Researcher: The target is a bacterial SnoaL-like domain-containing protein: MTNATVLEDLFDRWERVWHEGAFDLVESCVAPSYVRHDEMGDRTVAREDYAAELSRLRQARPDIRIIVYDHSFEGDRAWFRFTMKWTDLESSEVRTRAGLQSYRTEAGRLAETWVIMQPVGSAWSDTVAQASWTGRAPGR

The starting nanobody, numbered sequentially rather than by an antibody scheme, is: EVQLVESGGGLVQPGRSLTLSCAASGFTISDYVTGWYRQAPGKQRELVAAIYKGNISYADSVKGRFTISRDNAKNSIYLQMNSLRPEDTALYYCAAMDLITFDAYWGQGTQVTVSS

Folding the sequences together gives this model.
Amino acid sequence: MTNATVLEDLFDRWERVWHEGAFDLVESCVAPSYVRHDEMGDRTVAREDYAAELSRLRQARPDIRIIVYDHSFEGDRAWFRFTMKWTDLESSEVRTRAGLQSYRTEAGRLAETWVIMQPVGSAWSDTVAQASWTGRAPGR
Amino acid sequence: EVQLVESGGGLVQPGRSLTLSCAASGFTISDYVTGWYRQAPGKQRELVAAIYKGNISYADSVKGRFTISRDNAKNSIYLQMNSLRPEDTALYYCAAMDLITFDAYWGQGTQVTVSS
Repeated sequence: MTNATVLEDLFDRWERVWHEGAFDLVESCVAPSYVRHDEMGDRTVAREDYAAELSRLRQARPDIRIIVYDHSFEGDRAWFRFTMKWTDLESSEVRTRAGLQSYRTEAGRLAETWVIMQPVGSAWSDTVAQASWTGRAPGR
Repeated sequence: EVQLVESGGGLVQPGRSLTLSCAASGFTISDYVTGWYRQAPGKQRELVAAIYKGNISYADSVKGRFTISRDNAKNSIYLQMNSLRPEDTALYYCAAMDLITFDAYWGQGTQVTVSS
């Protein structure tokens, strides 16, 4: 099994956690300590805390989708160009936010991430998205 | 409506102390990565201190002098600034970020001026 196949299987599972609420998969997706780098600085987050926050986000934004337009896997590293899309429940307006995110993995799990986001309201202008985060057909 | 309101800035002499406060409304502050940033004229905004659950981080330039704290009952964070120096002069912002979406909210800032 190649490193690319390991990452494809990882992100197919991680997409199911995000889009389907398959939280039983979280332990196989995220390292026990998850290092995060973003606009607010650096921090280490326990896997269980991250999962709890994602669960809460899904309750607040039940139709949230992370739409990937391209990605790249190399060794234990992954890169994605994506738009977050959801409906604001109070206003009923569709919201988007464009971003770029890279990951370092360890033992087939997310270990560290760097993210840059554009402001809410932003979106990449692509007319066609990948069928899934990894480009593979879902559900095999 | 989500709001962050800073207070406690002012003019102080070097070596003195100030406490900054930030009150949050429209969200529960303990659910967010929260912290203090500062921007001096002509410089980039920089992280001063951040807190999330039991994790606290400080910029190297303020370690040992500044302390961030959170009061969940008041939905507020604080920055205790001791041993102030002229180079601490800046507009200080309170900020909060959703850990998952990276949505960030910023206050309007409170000015701290350290001068003789």

Modeller: All structures and outcomes here are computed predictions, not measurements.

Researcher: Is the S57N+F102H variant a stronger or weaker binder than the starting design?

Modeller: Stronger, by prediction, so both changes stay. In CDR2, S57 only grazes target D42, whereas N57 hydrogen-bonds to its backbone and rests against target G41. In CDR3, H102 keeps the phenylalanine's contacts with target D38, V115 and M117, loses those with R36 and R97, and adds a hydrogen bond to E39. Either change could be responsible.

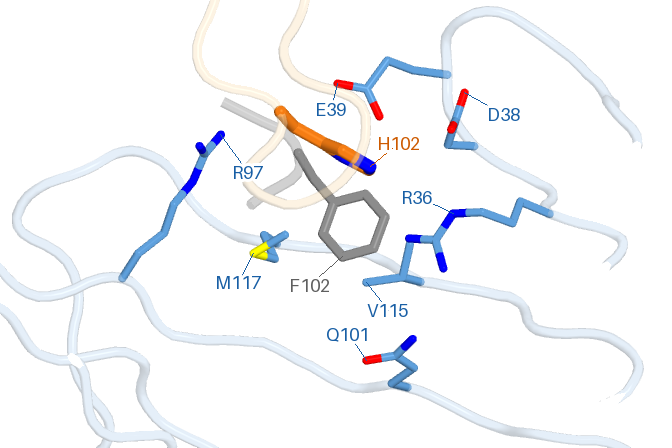
F102H is shown with the old side chain gray, the new one orange, and target residues including D38, E39, V115 and M117 blue. Here and below, any dashes link polar atoms that lie close in one sampled model; the text follows the consensus of the predictions, so the two can differ.

Researcher: Does D31T reduce the binder's affinity for the target?

Modeller: No, it raises the predicted affinity and is kept. This CDR1 position gives up a salt bridge to target R56, but threonine lies against both R56 and E53. Removing a negative charge near E53 may outweigh the lost bridge.

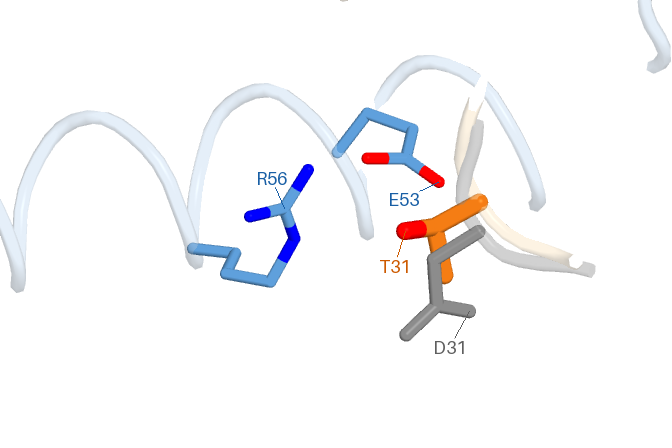
D31T is shown with target E53 and R56.

Researcher: What does L99K do to affinity?

Modeller: It lowers it sharply in the prediction, so leucine stays. In CDR3, L99 sits against target R36, V45 and E53. The lysine variant cannot be placed reliably, though burying a positive charge near target R36 is a plausible problem.

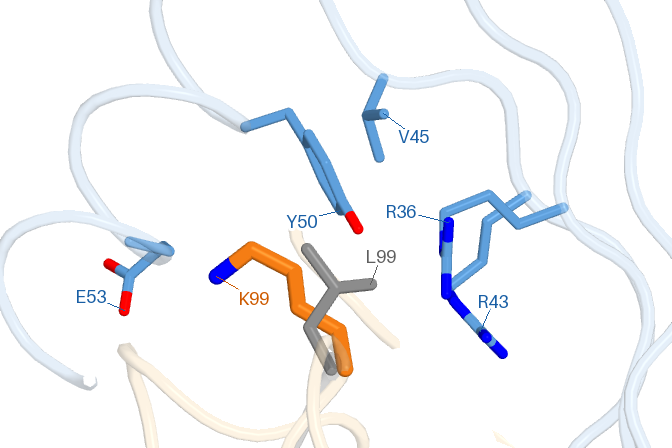
L99K is shown with target R36, V45, Y50 and E53.

Researcher: Is A104K stronger or weaker than the best design so far?

Modeller: Stronger, as modelled, and it carries forward. A104 in CDR3 has no consistent target contact, while the longer, positive lysine reaches target E39. That new salt bridge probably explains the gain, despite some lost packing at binder N55 and L99.

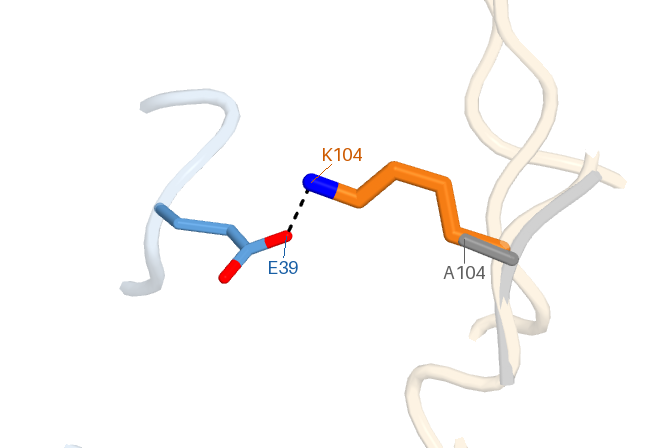
A104K is shown with target E39.

Researcher: Does A50W reduce affinity?

Modeller: Yes, predicted affinity falls steeply, and the change is dropped. A50 in CDR2 rests on target M40. Tryptophan adds a hydrogen bond to that residue's backbone and touches target D42 and R43, but binder N57 loses its hold on target G41 and D42. The bulky ring seems to disturb its neighbours' fit.

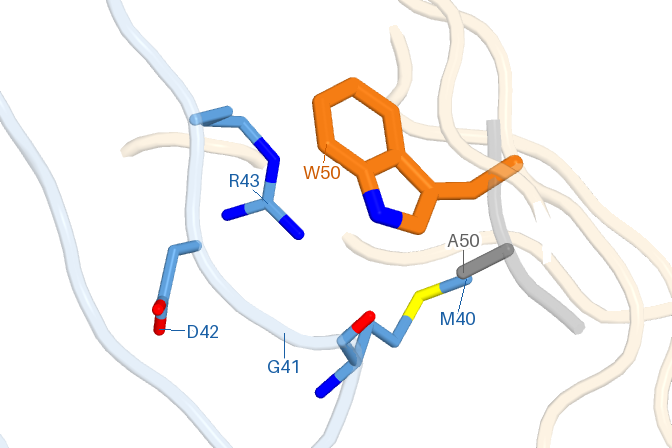
A50W is shown with target M40, G41, D42 and R43.

Researcher: What does I100L do to affinity?

Modeller: Nothing meaningful; computed affinity holds steady, and isoleucine stays. Both side chains at this CDR3 position nestle among target W18, Y50, E53, L54 and L57. This largely hydrophobic patch appears to accept either shape.

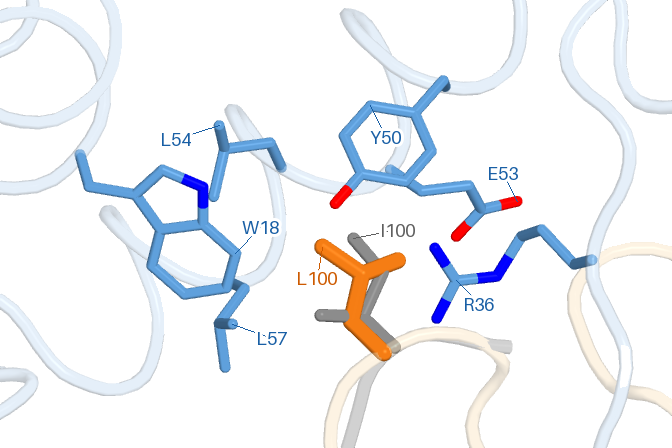
I100L is shown with target W18, Y50, E53, L54 and L57.

Researcher: Does A50L make a stronger or weaker binder?

Modeller: A much weaker one, by prediction, so alanine remains. Leucine still touches target M40, but binder framework residue L47 loses contact with M40, and binder N57 with target G41. With two larger residues faring badly, space here looks tight.

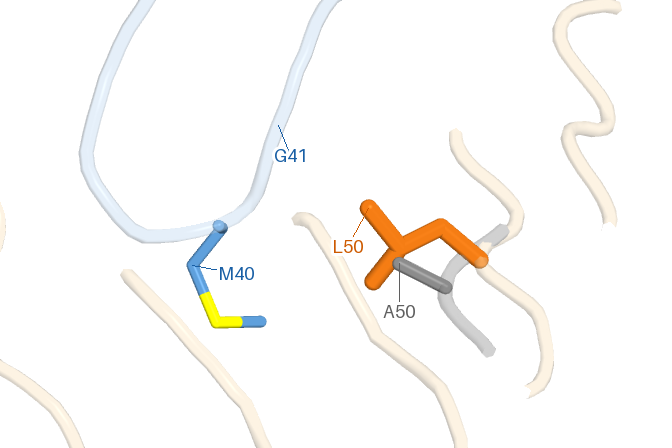
A50L is shown with target M40 and G41.

Researcher: Does N55S reduce affinity?

Modeller: No, modelled affinity rises, and serine is adopted. In CDR2, both residues lean on target R43 and hydrogen-bond to the T44 backbone. Binder N57 gains packing against target D42, while binder K53 loses it against target D49. These small shifts don't clearly explain the gain.

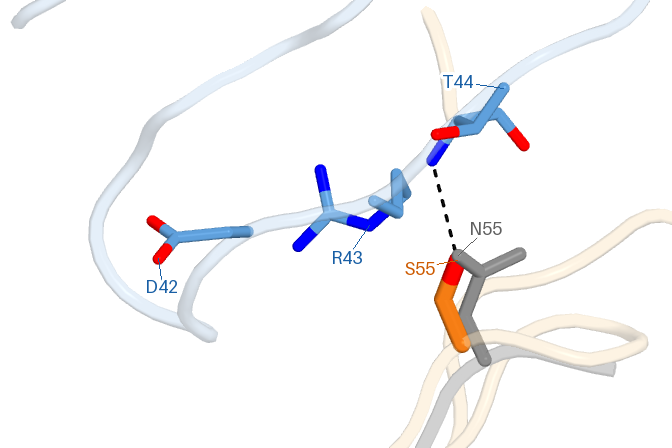
N55S is shown with target D42, R43 and T44.

Researcher: What does L99F do to affinity?

Modeller: It leaves the prediction about level, so leucine stays. L99 now touches target V45 and E53. Phenylalanine also reaches target Y50 and R36, with a hydrogen bond from its backbone to R36, but binder I100 loses contact with target L57. The gains and loss may cancel.

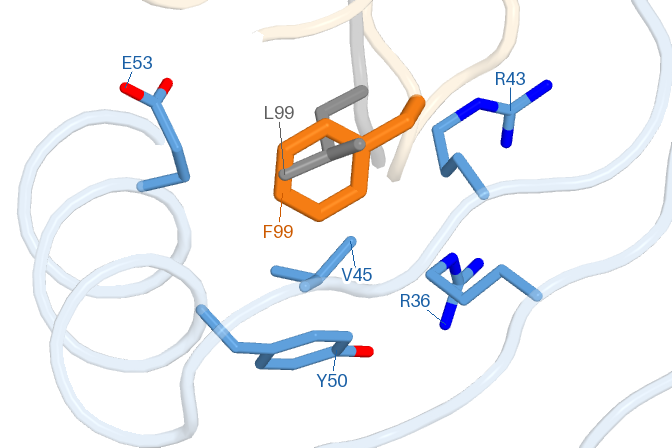
L99F is shown with target R36, V45, Y50 and E53.

Researcher: Is D103N stronger or weaker than the best design so far?

Modeller: Neither; it is predicted to be on par and isn't kept. D103 in CDR3 forms salt bridges with target R61 and R97. Asparagine instead hydrogen-bonds to R97, and binder K104 picks up target M40. A neutral polar group apparently suffices here.

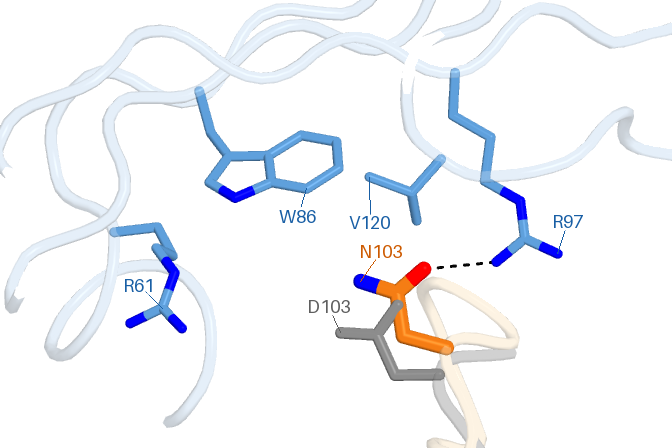
D103N is shown with target R61, W86, R97 and V120.

Researcher: Does H102R reduce affinity?

Modeller: No, expected affinity is about the same, and histidine stays. Arginine trades hydrogen bonds with target D38 and E39 for a salt bridge to E39, keeps the packing on D38, V115 and M117, and adds I116. Its charge also comes close to target R97, which may offset any benefit.

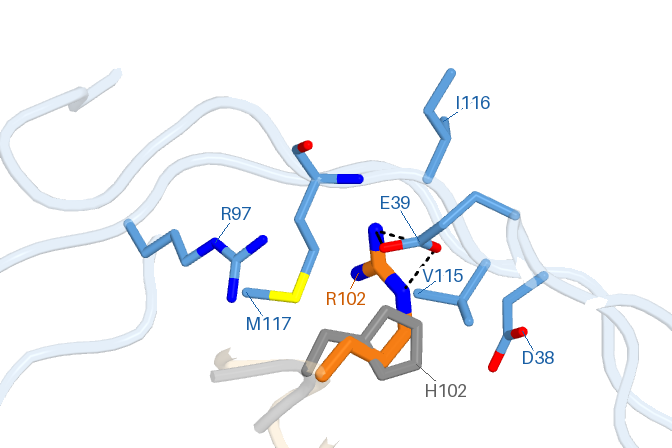
H102R is shown with target D38, E39, R97, V115, I116 and M117.

Researcher: What does Y52H do to affinity?

Modeller: It lowers the predicted affinity, so tyrosine remains. Either ring at this CDR2 position lies against target R43 and V45, so the contacts don't explain the drop. The smaller, more polar histidine may cover that strand less well.

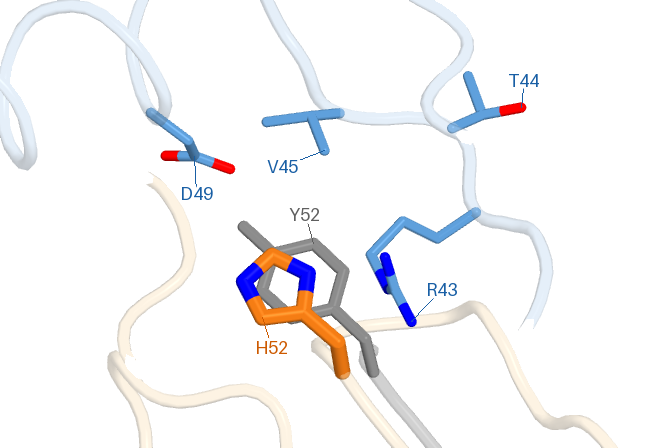
Y52H is shown with target R43, T44, V45 and D49.

Researcher: And is Y52R stronger or weaker?

Modeller: Far weaker, as computed, and it is discarded. No dependable bound structure emerges. Arginine would replace the tyrosine ring on target R43 and V45 with a flexible, positive side chain, possibly sacrificing packing and repelling R43.

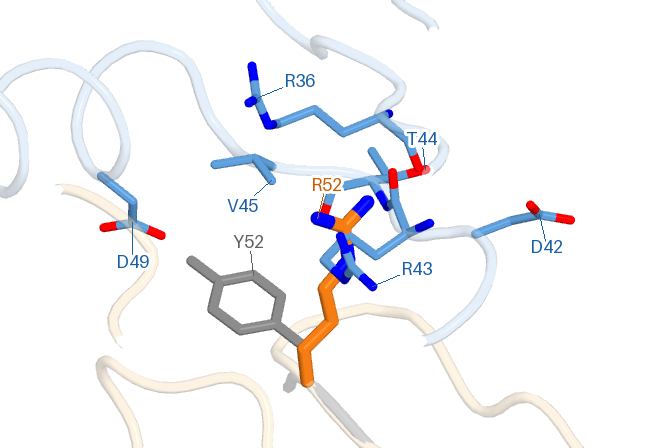
Y52R is laid onto the earlier design's pose, with target R36, R43, V45 and D49.

Researcher: Does N57G+D103L reduce affinity?

Modeller: Yes, by a large predicted margin, and neither change stays. Glycine loses the asparagine's contacts with target G41 and D42, including the backbone hydrogen bond. Leucine loses the salt bridges to target R61 and R97 and merely brushes A60. Binder T31, A50 and H102 each lose an interaction too. Two polar anchors go together, so this step can't apportion the cost.

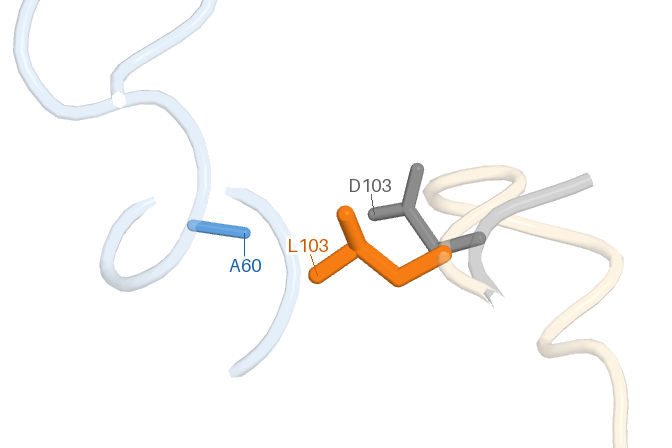
D103L is shown near target A60, with the old binder laid onto the new pose.

Researcher: What does M97L+I100L do to affinity?

Modeller: It lowers modelled affinity greatly, and both are rejected. In CDR3, L97 keeps methionine's contacts with target E39 and M40 and adds D38, while L100 keeps isoleucine's partners. Elsewhere, binder Y52 replaces T31 against target E53, and binder H102 loses its hydrogen bonds to target D38 and E39. I100L alone is neutral in an earlier step, which points to M97L or the combination.

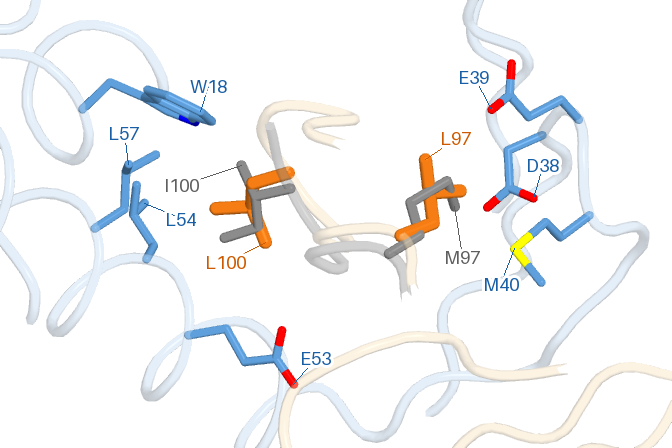
M97L+I100L is shown with target W18, D38, E39, M40, L54 and L57.

Researcher: Is I100K a stronger or weaker binder?

Modeller: Much weaker, by prediction, so isoleucine stays. The variant's placement is too uncertain to give contacts. I100 sits among target W18, Y50, L54 and L57, where burying a charge would probably be costly even with E53 nearby.

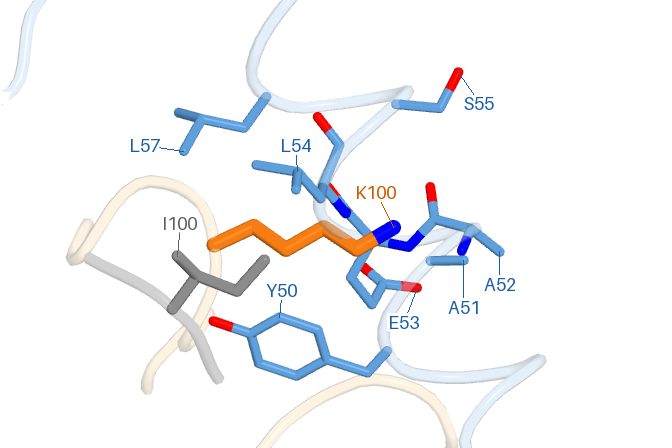
I100K is laid onto the earlier design's pose, with target Y50, E53, L54 and L57.

Researcher: Does T101I reduce affinity?

Modeller: No, computed affinity is essentially unchanged, and threonine is retained. Both residues at this CDR3 position touch target L57 and hydrogen-bond through their backbone to target R97. Isoleucine also reaches target R61 and M84 without evident benefit, so the shared contacts may be what matters.

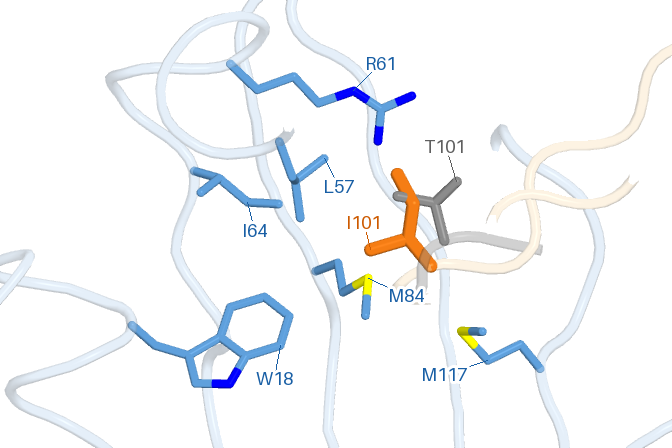
T101I is shown with target L57, R61 and M84.

Researcher: What does M97K do to affinity?

Modeller: Nothing meaningful in the prediction, so methionine stays. Lysine still lies along target E39 and M40 and adds salt bridges to D38 and E39. However, it approaches positive target R43, and binder H102 loses both hydrogen bonds and its contact with target V115. The new bridges may compensate for those bonds in a way leucine at binder position 97 cannot.

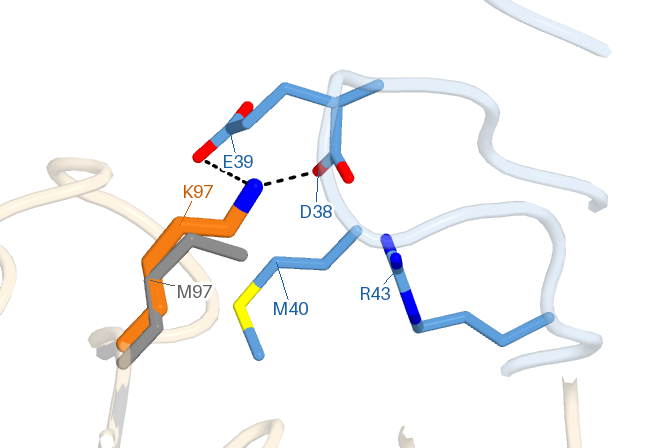
M97K is shown with target D38, E39, M40 and R43.

Researcher: Which design comes out best overall?

Modeller: The one carrying D31T+N55S+S57N+F102H+A104K. It is predicted to bind far better than the start, with a confidently modelled interface. Its sequence is: EVQLVESGGGLVQPGRSLTLSCAASGFTISTYVTGWYRQAPGKQRELVAAIYKGSINYADSVKGRFTISRDNAKNSIYLQMNSLRPEDTALYYCAAMDLITHDKYWGQGTQVTVSS

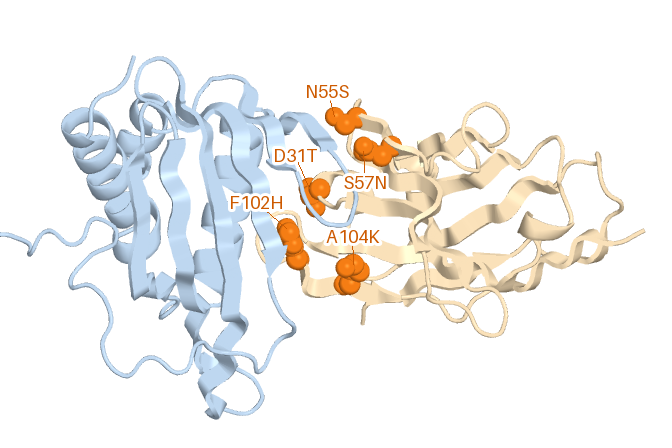
The final complex is shown with the target pale blue, the binder pale orange, and side chains that differ from the start as orange spheres.

Researcher: So what does this target want from a binder?

Modeller: The predictions favor a hydrophobic CDR3 core with polar contacts around it. Binder position 99, against target V45 and E53, takes leucine or phenylalanine. Position 100, in the target's W18, Y50, L54 and L57 patch, takes isoleucine or, as a lone change, leucine.

The acidic target pair D38 and E39 suits hydrogen-bond donors and positive charge, supplied by histidine or arginine at binder position 102 and lysine at 104. Binder position 97 accepts methionine or lysine, 101 threonine or isoleucine, and 103 aspartate or asparagine facing target R97.

Along target M40 to V45, the predictions favor a small alanine at binder position 50, tyrosine at 52, and serine at 55 and asparagine at 57 bonding to the target backbone. Near target E53, neutral threonine is preferred to aspartate at binder position 31.

In the binder, they argue against lysine at 99 or 100, bulk at 50, histidine or arginine at 52, and the pairs N57G+D103L and M97L+I100L. Extra contacts at one position bring no assured gain in predicted affinity, especially when neighbouring residues lose theirs.